# Mutating a nanobody against a bacterial endonuclease domain protein

The target was an endonuclease domain-containing protein from Pseudomonadota. Its site combined a helix bearing hydrophobic A92, A93 and V96, a strand running through L76 to W79, and the acidic residues D82, D86 and E88. None of these binders was made or tested; all structures and binding effects were computed.

Target sequence: MRSNPTEAERKLWMLLRGKRLGGFKFKRQQPITPYIIDFVCFEYRLIVEVDGSQHADNAYDTKRDDWLKSQGFKILRLWNNDIMNDEEGVLAAIMVALEVDKAASSRLID

Starting nanobody, the initial lead: QVQLVESGGGLVQPGRSLRLSCAASGYSIELLKMAWYRQAPGKQRELVASINSKNETSYADSVKGRFTISRDNGKNTVYLQMNSLKPEDTAVYYCNVRYLDYWGQGTQVTVSS

Predicted starting complex, target first:
């Protein structure tokens, strides 16, 4: 239920809010119409989603993902167990995604 | 940019062993969760093994007890030791930084009598 964030979603927000991760600004529960996004860094178009499955590469709504990617977003899906138990690895993966995008897209207008 | 290069594949007889290597460059893997995937012809790519920064490992049921994932952060390299190989292990094996779209080109493993 989207109105009751999971423990993993709450923990991830506490790690991301207030530019705590590398100075990057994340927002949560953001509309990117017609969808609501768990976490997003708009400056670098990085979406972070919490996945309850151990197999983070499970089938996803391909229409949603294709549309978001067509809008320039990269989607990073993190297993909730890793958020709870491998915080270091989760934050490292997010930082790699942000740093590579920052270097590659320094000339982008949005 | 993160680059991954797999090596160590080849043709081997059933029951033999191979050791795959994945050399990473462009970024330190020390804090990252690393994984091996494989894809046989006509099949979906499947997760084989993973290892996090604390050396905690996970394995697919089909390889548990036979395969061992390890890492050497000093060499920025991940390994997959594959023992007691079976024909059904035949696949292209890919190294991956978990959660990120960084893949190597793969290394072919063929187990045939």
């Amino acid at each position: 239920m989207r109105s009751n964030p999971t423990e993993a979603e709450r923990k991830l927000w506490m790690l991301l809010r207030g530019k705590r991760l590398g100075g990057f600004k994340f927002k949560r529960q953001q509309p990117i119409t017609p969808y609501i996004i768990d976490f997003v860094c708009f400056e670098y178009r990085l979406i972070v989603e919490v996945d309850g499955s151990q197999h983070a590469d499970n089938a996803y709504d391909t229409k949603r993902d294709d549309w978001l990617k067509s809008q320039g977003f990269k989607i990073l899906r993190l297993w909730n167990n890793d958020i709870m138990n491998d915080e270091e690895g989760v934050l490292a993966a997010i930082m790699v995604a942000l740093e590579v995008d920052k270097a590659a897209s320094s000339r982008l207008i949005d | 940019q993160v680059q991954l290069v797999e090596s160590g594949g080849g043709l081997v007889q059933p029951g033999r062993s191979l050791r795959l290597s994945c050399a990473a460059s462009g970024y330190s893997i020390e804090l990252l969760k690393m994984a091996w995937y494989r894809q046989a012809p006509g099949k979906q790519r499947e997760l084989v093994a993973s290892i996090n920064s604390k050396n905690e490992t996970s394995y697919a049921d089909s390889v548990k007890g036979r395969f061992t994932i390890s890492r050497d952060n000093g060499k920025n390299t991940v390994y997959l030791q594959m023992n007691s190989l079976k024909p059904e292990d035949t696949a292209v094996y890919y190294c991956n930084v978990r959660y990120l779209d960084y893949w190597g080109q793969g290394t072919q493993v063929t187990v045939s009598s």

Numbering is sequential along each chain and follows no antibody scheme. All mutations were in the binder.

## Trial 1: K33N and Y102M

In CDR1, K33 formed a salt bridge with target D82; in CDR3, Y102 rested on target V96. With both mutations, the model appeared to underperform the current lead. M102 still met V96, but N33 only grazed target D82 and D86. The lost charge pair may have mattered, though neither mutation was isolated.

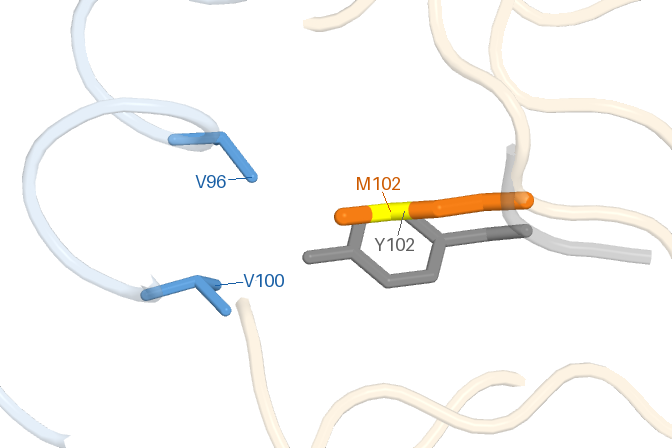
Y102M near target V96 and V100, with the old side chain gray, the new one orange and target residues blue. Each close-up shows one of several predicted models, with close polar atoms joined by dashes; a bond that most other predictions lack is treated as absent in the text.

## Trial 2: S53D

S53, in CDR2, hydrogen-bonded to target E88. Modeling suggested that the binder lost much of its affinity upon S53D. No reliable pose emerged, perhaps because nearby acids repelled the aspartate.

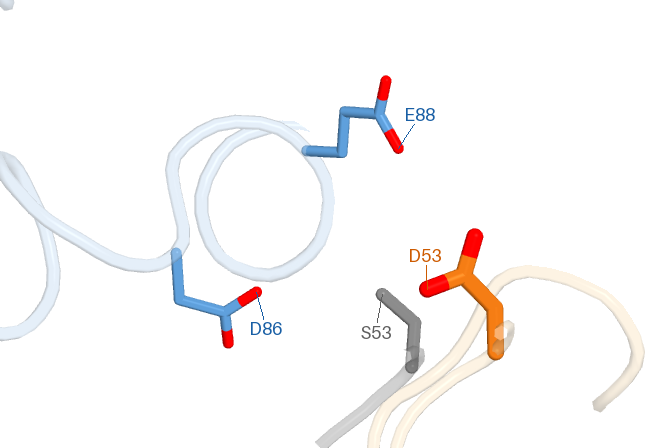
S53D with target D86 and E88.

## Trial 3: L100R

L100, in CDR3, lay against target L76, A93 and V96. The computed outcome of L100R was strongly negative for binding. The complex could not be placed reliably; a charge probably suited this hydrophobic patch poorly.

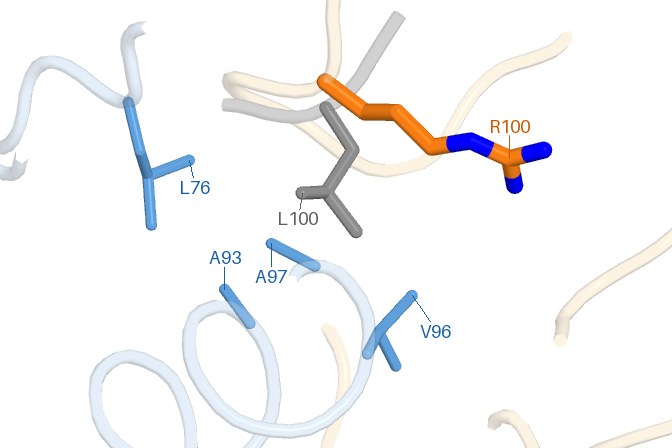
L100R with target L76, A93, V96 and A97.

## Trial 4: Y27P and N52H

Y27, in CDR1, touched target V96 and hydrogen-bonded to target E99; N52, in CDR2, leaned on target D86. Predicted binding afterward was far worse than the current lead's. H52 added a hydrogen bond to D86, while P27 kept V96 but lost E99. Proline may have distorted CDR1.

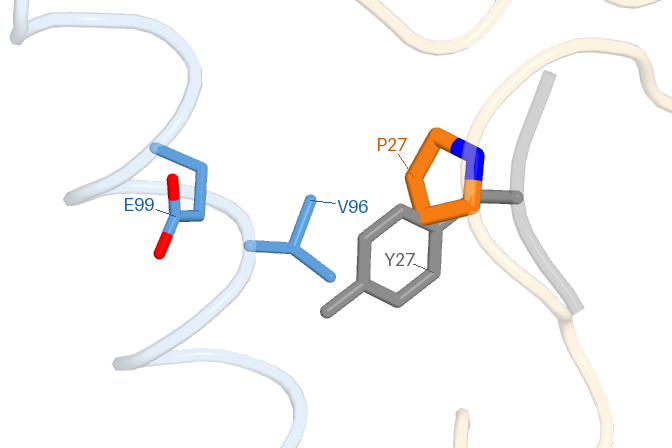
Y27P with target V96 and E99.

## Trial 5: R98F

R98, in CDR3, only brushed target A93. With R98F, the modeled complex seemed more tightly bound, and this became the current lead. F98 settled against target W79, and binder S53 gained a hydrogen bond to target D86. Aromatic packing likely contributed more than the loosely engaged arginine had.

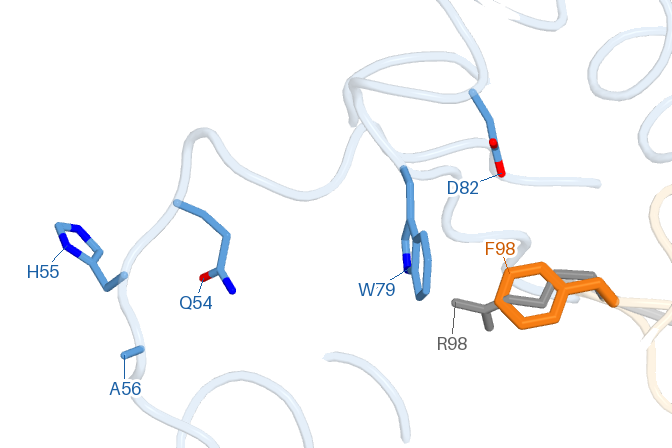
R98F with target Q54, H55, A56, W79 and D82.

## Trial 6: S53D

S53 now hydrogen-bonded to target D86. With S53D in this background, the model appeared to fall far short of the current lead. D53 sat close to target D86 and E88, supporting charge repulsion as the cause.

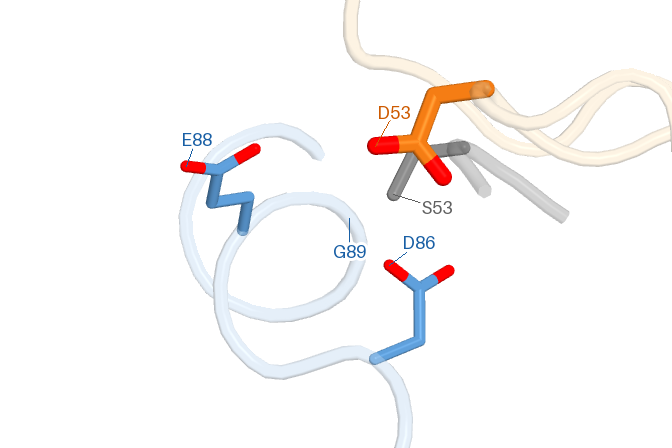
S53D with target D86, E88 and G89.

## Trial 7: Y27M and N52H

Y27 rested on target V96, and N52 on target D86. Modeling suggested that the double mutant retained its affinity, and the lead stayed unchanged. M27 scarcely reached V96, while H52 added a hydrogen bond to target D82. Tolerance of histidine here pointed toward proline as the problem in trial 4.

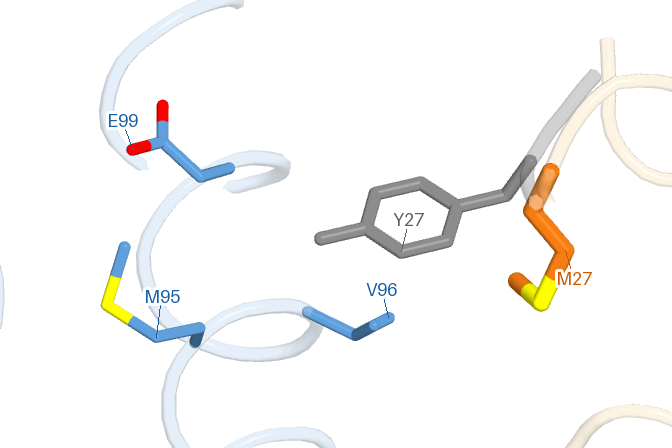
Y27M with target M95, V96 and E99.

## Trial 8: L100G

L100 contacted target L76 and V96. Against the current lead, L100G was computed to be negative for binding. Glycine made no lasting contact and binder Y99 lost its packing against target W79, suggesting that leucine both filled the patch and steadied the loop.

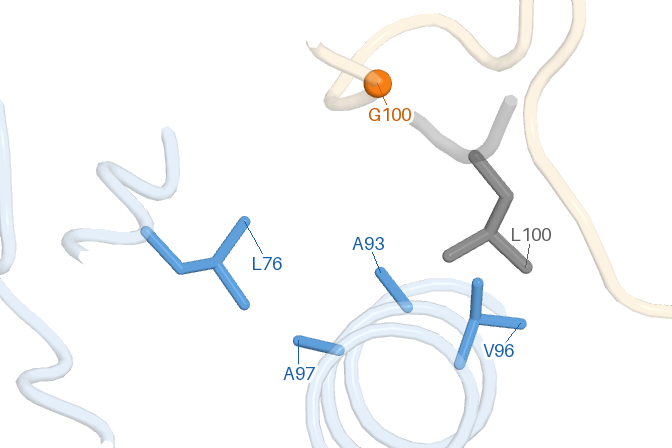
L100G with target L76, A93, V96 and A97.

## Trial 9: N52A and L100F

N52 touched target D86, and L100 touched target L76 and V96. Predicted binding after both mutations was worse than the current lead's. A52 nearly lost D86. F100 additionally reached target A97, but binder Y99 lost its hydrogen bond to the target W79 backbone. The larger ring may have displaced CDR3, although N52A could also have been responsible.

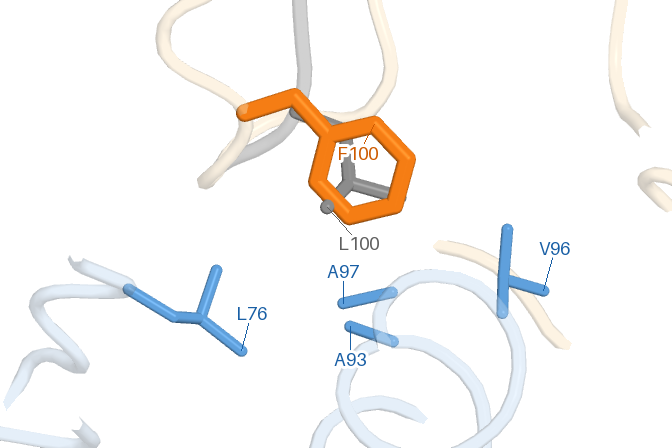
L100F with target L76, A93, V96 and A97.

## Trial 10: L32F and Y102F

L32, in CDR1, lay against target A92 and V96, and Y102 against V96. With both mutations, the modeled complex seemed about as tightly bound, and neither was kept. The phenylalanines preserved those contacts, suggesting that position 32 had room and that the Y102 hydroxyl was dispensable here.

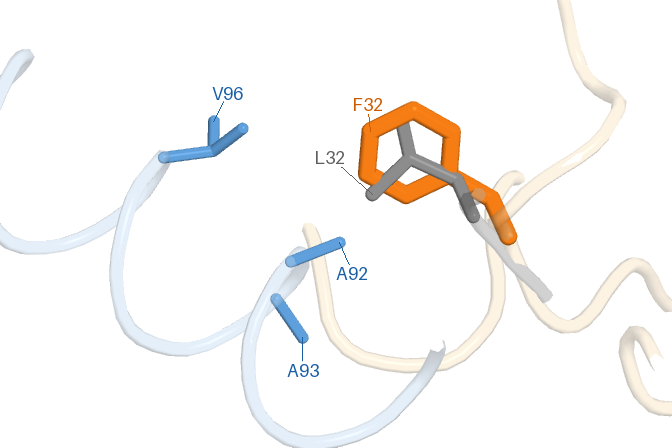
L32F with target A92, A93 and V96.

## Trial 11: Y27M and S53T

Y27 touched target V96, and S53 hydrogen-bonded to target D86. With both replaced, the model appeared to match the current lead, which was retained. M27 lost steady contact, whereas T53 engaged D86 through side chain and backbone. Gains and losses may have canceled.

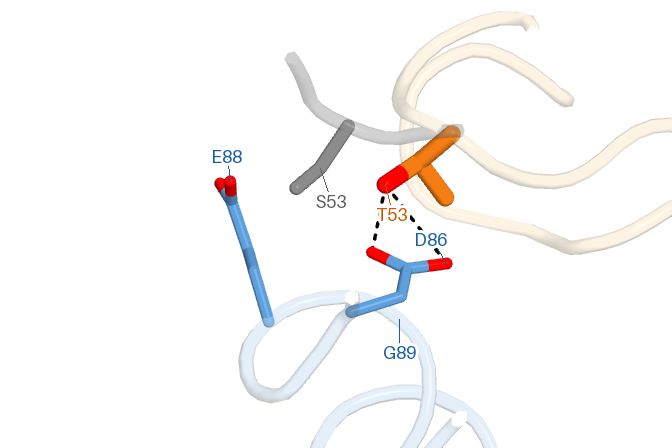
S53T with target D86, E88 and G89.

## Trial 12: S53A

S53A removed the hydroxyl that bonded to target D86. Modeling suggested that the binder retained its affinity, and the lead did not change. A53 had no persistent contact, so the hydrogen bond was probably worth little.

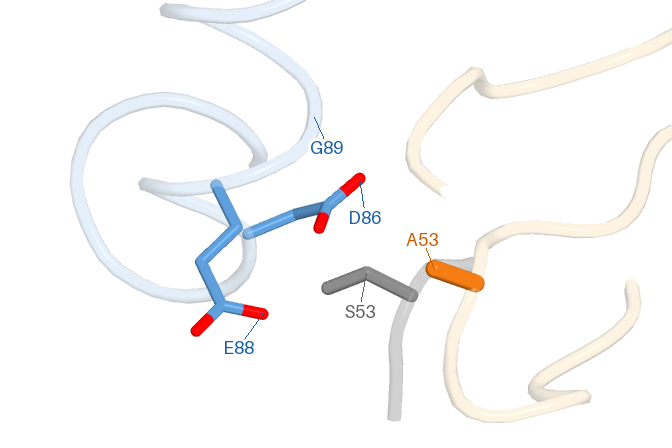
S53A with target D86, E88 and G89.

## Trial 13: K33P

K33 paired with target D82. The computed effect of K33P was strongly negative for binding. P33 touched target G89 and A93, but the salt bridge was gone. That loss, backbone strain from proline, or both could explain the result.

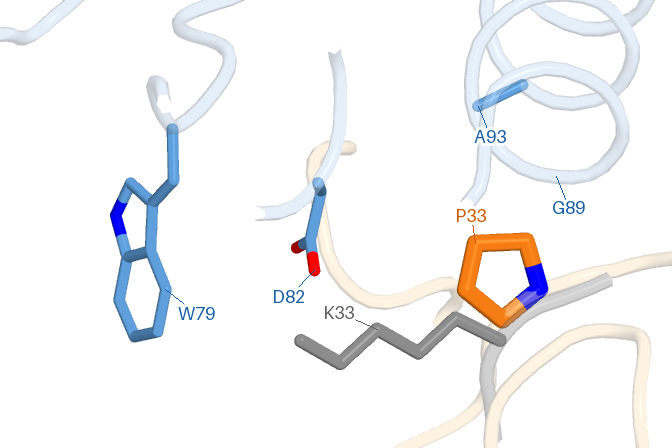
K33P with target W79, D82, G89 and A93.

## Trial 14: S53V

S53 hydrogen-bonded to target D86. Predicted binding after S53V was far worse than the current lead's. V53 pressed against D86. Since alanine and threonine had been tolerated, the likely problem was branched bulk beside a carboxylate without a hydroxyl to satisfy it.

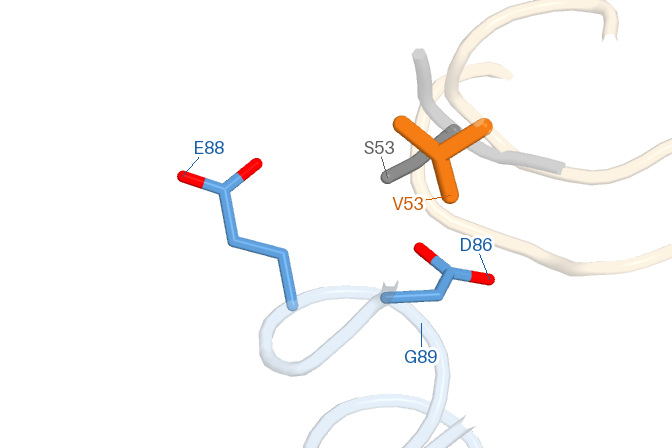
S53V with target D86, E88 and G89.

## Trial 15: Y102H

Y102 rested on target V96. With Y102H, the modeled complex seemed more loosely bound. H102 held no steady contact, and binder Y27 also lost V96. A smaller, more polar ring probably covered this hydrophobic surface less well than tyrosine or phenylalanine.

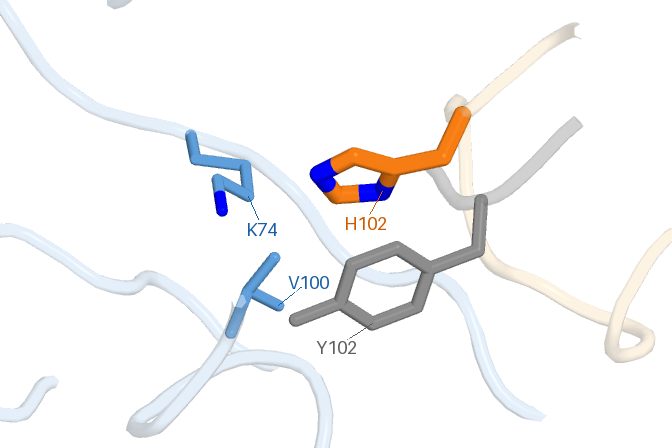
Y102H with target K74 and V100, with the old binder laid onto the new pose.

## Trial 16: Y99L

Y99, in CDR3, lay along target L76 through W79 and against D82, hydrogen-bonding to D82 and the W79 backbone. With Y99L in place, the binder was predicted to outbind the current lead, and replaced it.

The pose shifted. L99 touched target R77 and W79 and formed a backbone-to-backbone hydrogen bond with R77. Binder framework residues Q1 and V2 reached target D101 and E99, respectively, while CDR2 lost contacts with target N85 and D86. The smaller side chain may have let CDR3 align with the target strand.

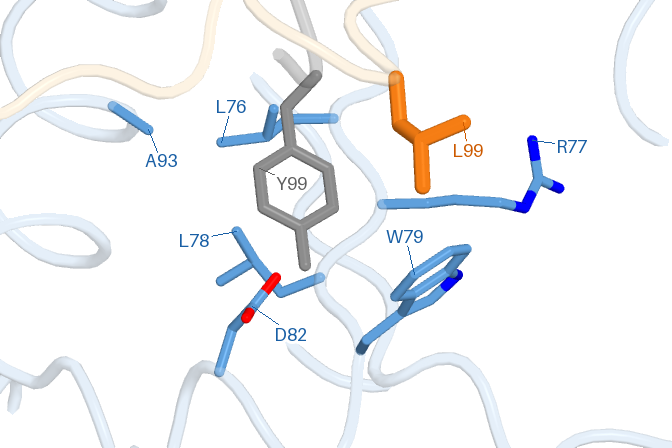
Y99L with target L76, R77, L78, W79, D82 and A93.

## Trial 17: Y27F

Y27 now lay across target A92, M95 and V96. Modeling suggested that the binder lost affinity upon Y27F. The pose moved again: F27 kept only V96, and binder V2 lost its backbone bonds to target E99 and D101. The contacts did not explain why the hydroxyl mattered.

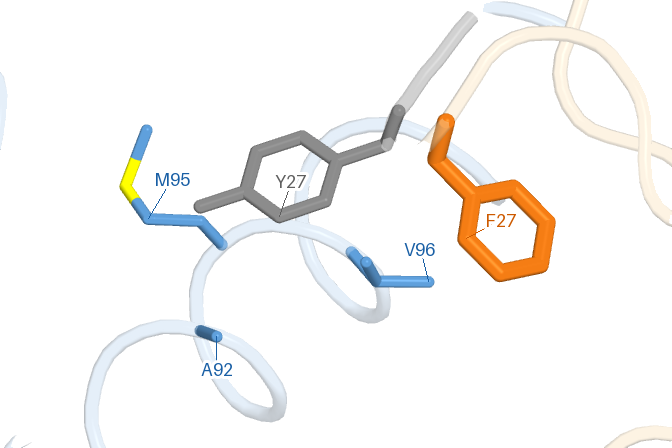
Y27F with target A92, M95 and V96.

## Trial 18: F98D

F98 rested against target W79. The computed outcome of F98D was strongly negative for binding. No dependable pose was found. Aspartate presumably gave up the aromatic packing while bringing negative charge near target D82.

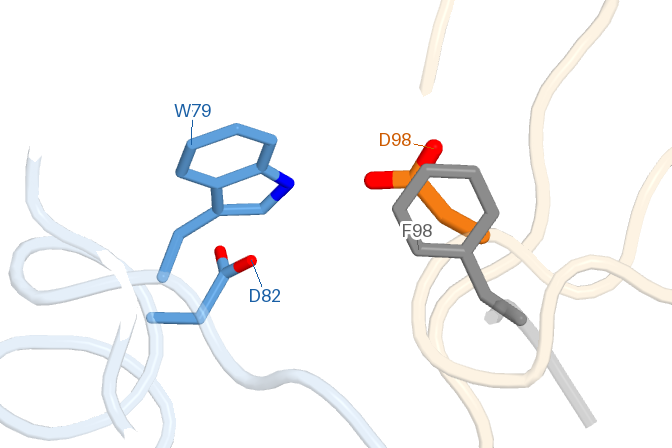
F98D with target W79 and D82.

## Trial 19: L32I and S53G

L32 contacted target A92, A93 and V96, while S53 no longer had a steady partner. Predicted binding after both mutations was better than the current lead's, and both were kept. I32 held the same contacts, G53 made no lasting ones, and binder L4 gained target V100. Subtler packing or loop flexibility may have helped, but neither mutation could be credited alone.

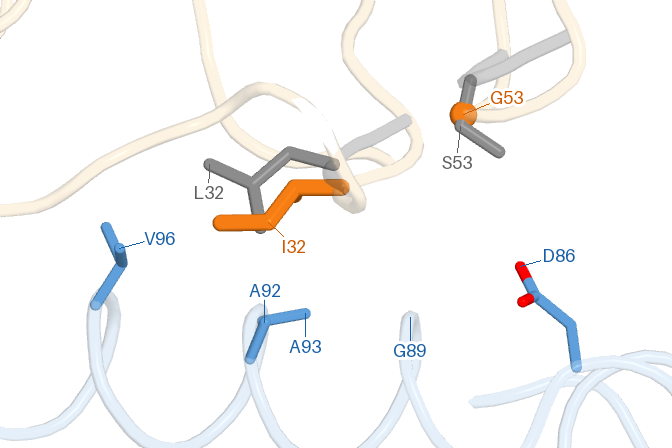
L32I and S53G with target D86, G89, A92, A93 and V96.

## The best design

The best design carried L32I, S53G, R98F and Y99L. It was predicted to bind far better than the starting nanobody, with a confidently modeled interface.

Final sequence: QVQLVESGGGLVQPGRSLRLSCAASGYSIELIKMAWYRQAPGKQRELVASINGKNETSYADSVKGRFTISRDNGKNTVYLQMNSLKPEDTAVYYCNVFLLDYWGQGTQVTVSS

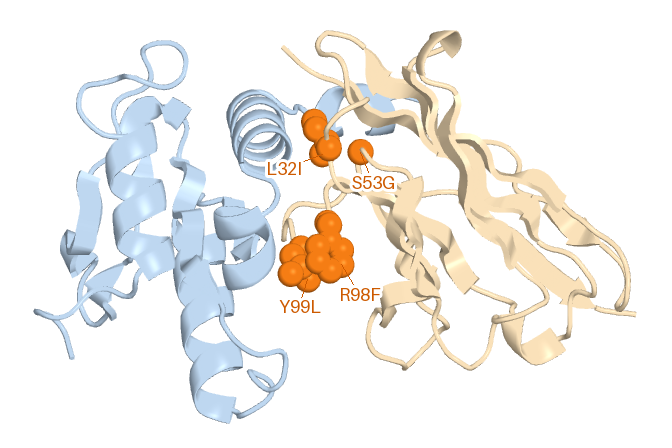
The final complex, with the target pale blue, the binder pale orange and side chains differing from the start as orange spheres.

## What this target wants

The predictions favored a hydrophobic CDR3 laid along the target strand: an aromatic at binder position 98 against target W79, leucine at 99 with its backbone bonded to target R77, and leucine at 100 against target L76. In the final model, binder D101 extended the backbone pairing to target I75 and formed a salt bridge with target K69, while binder V2 bonded to the backbone of target E99 and D101.

On the target helix around A92 and V96, the models favored a hydrophobic side chain at binder position 32 and, in the shifted pose, tyrosine at 27. They also favored a large aromatic at binder position 102 and lysine at 33 opposite target D82. Position 53 was best kept small and uncharged.

The predictions argued against aspartate at binder positions 53 or 98, valine at 53, arginine or glycine at 100, histidine at 102, and proline at 33 and probably 27.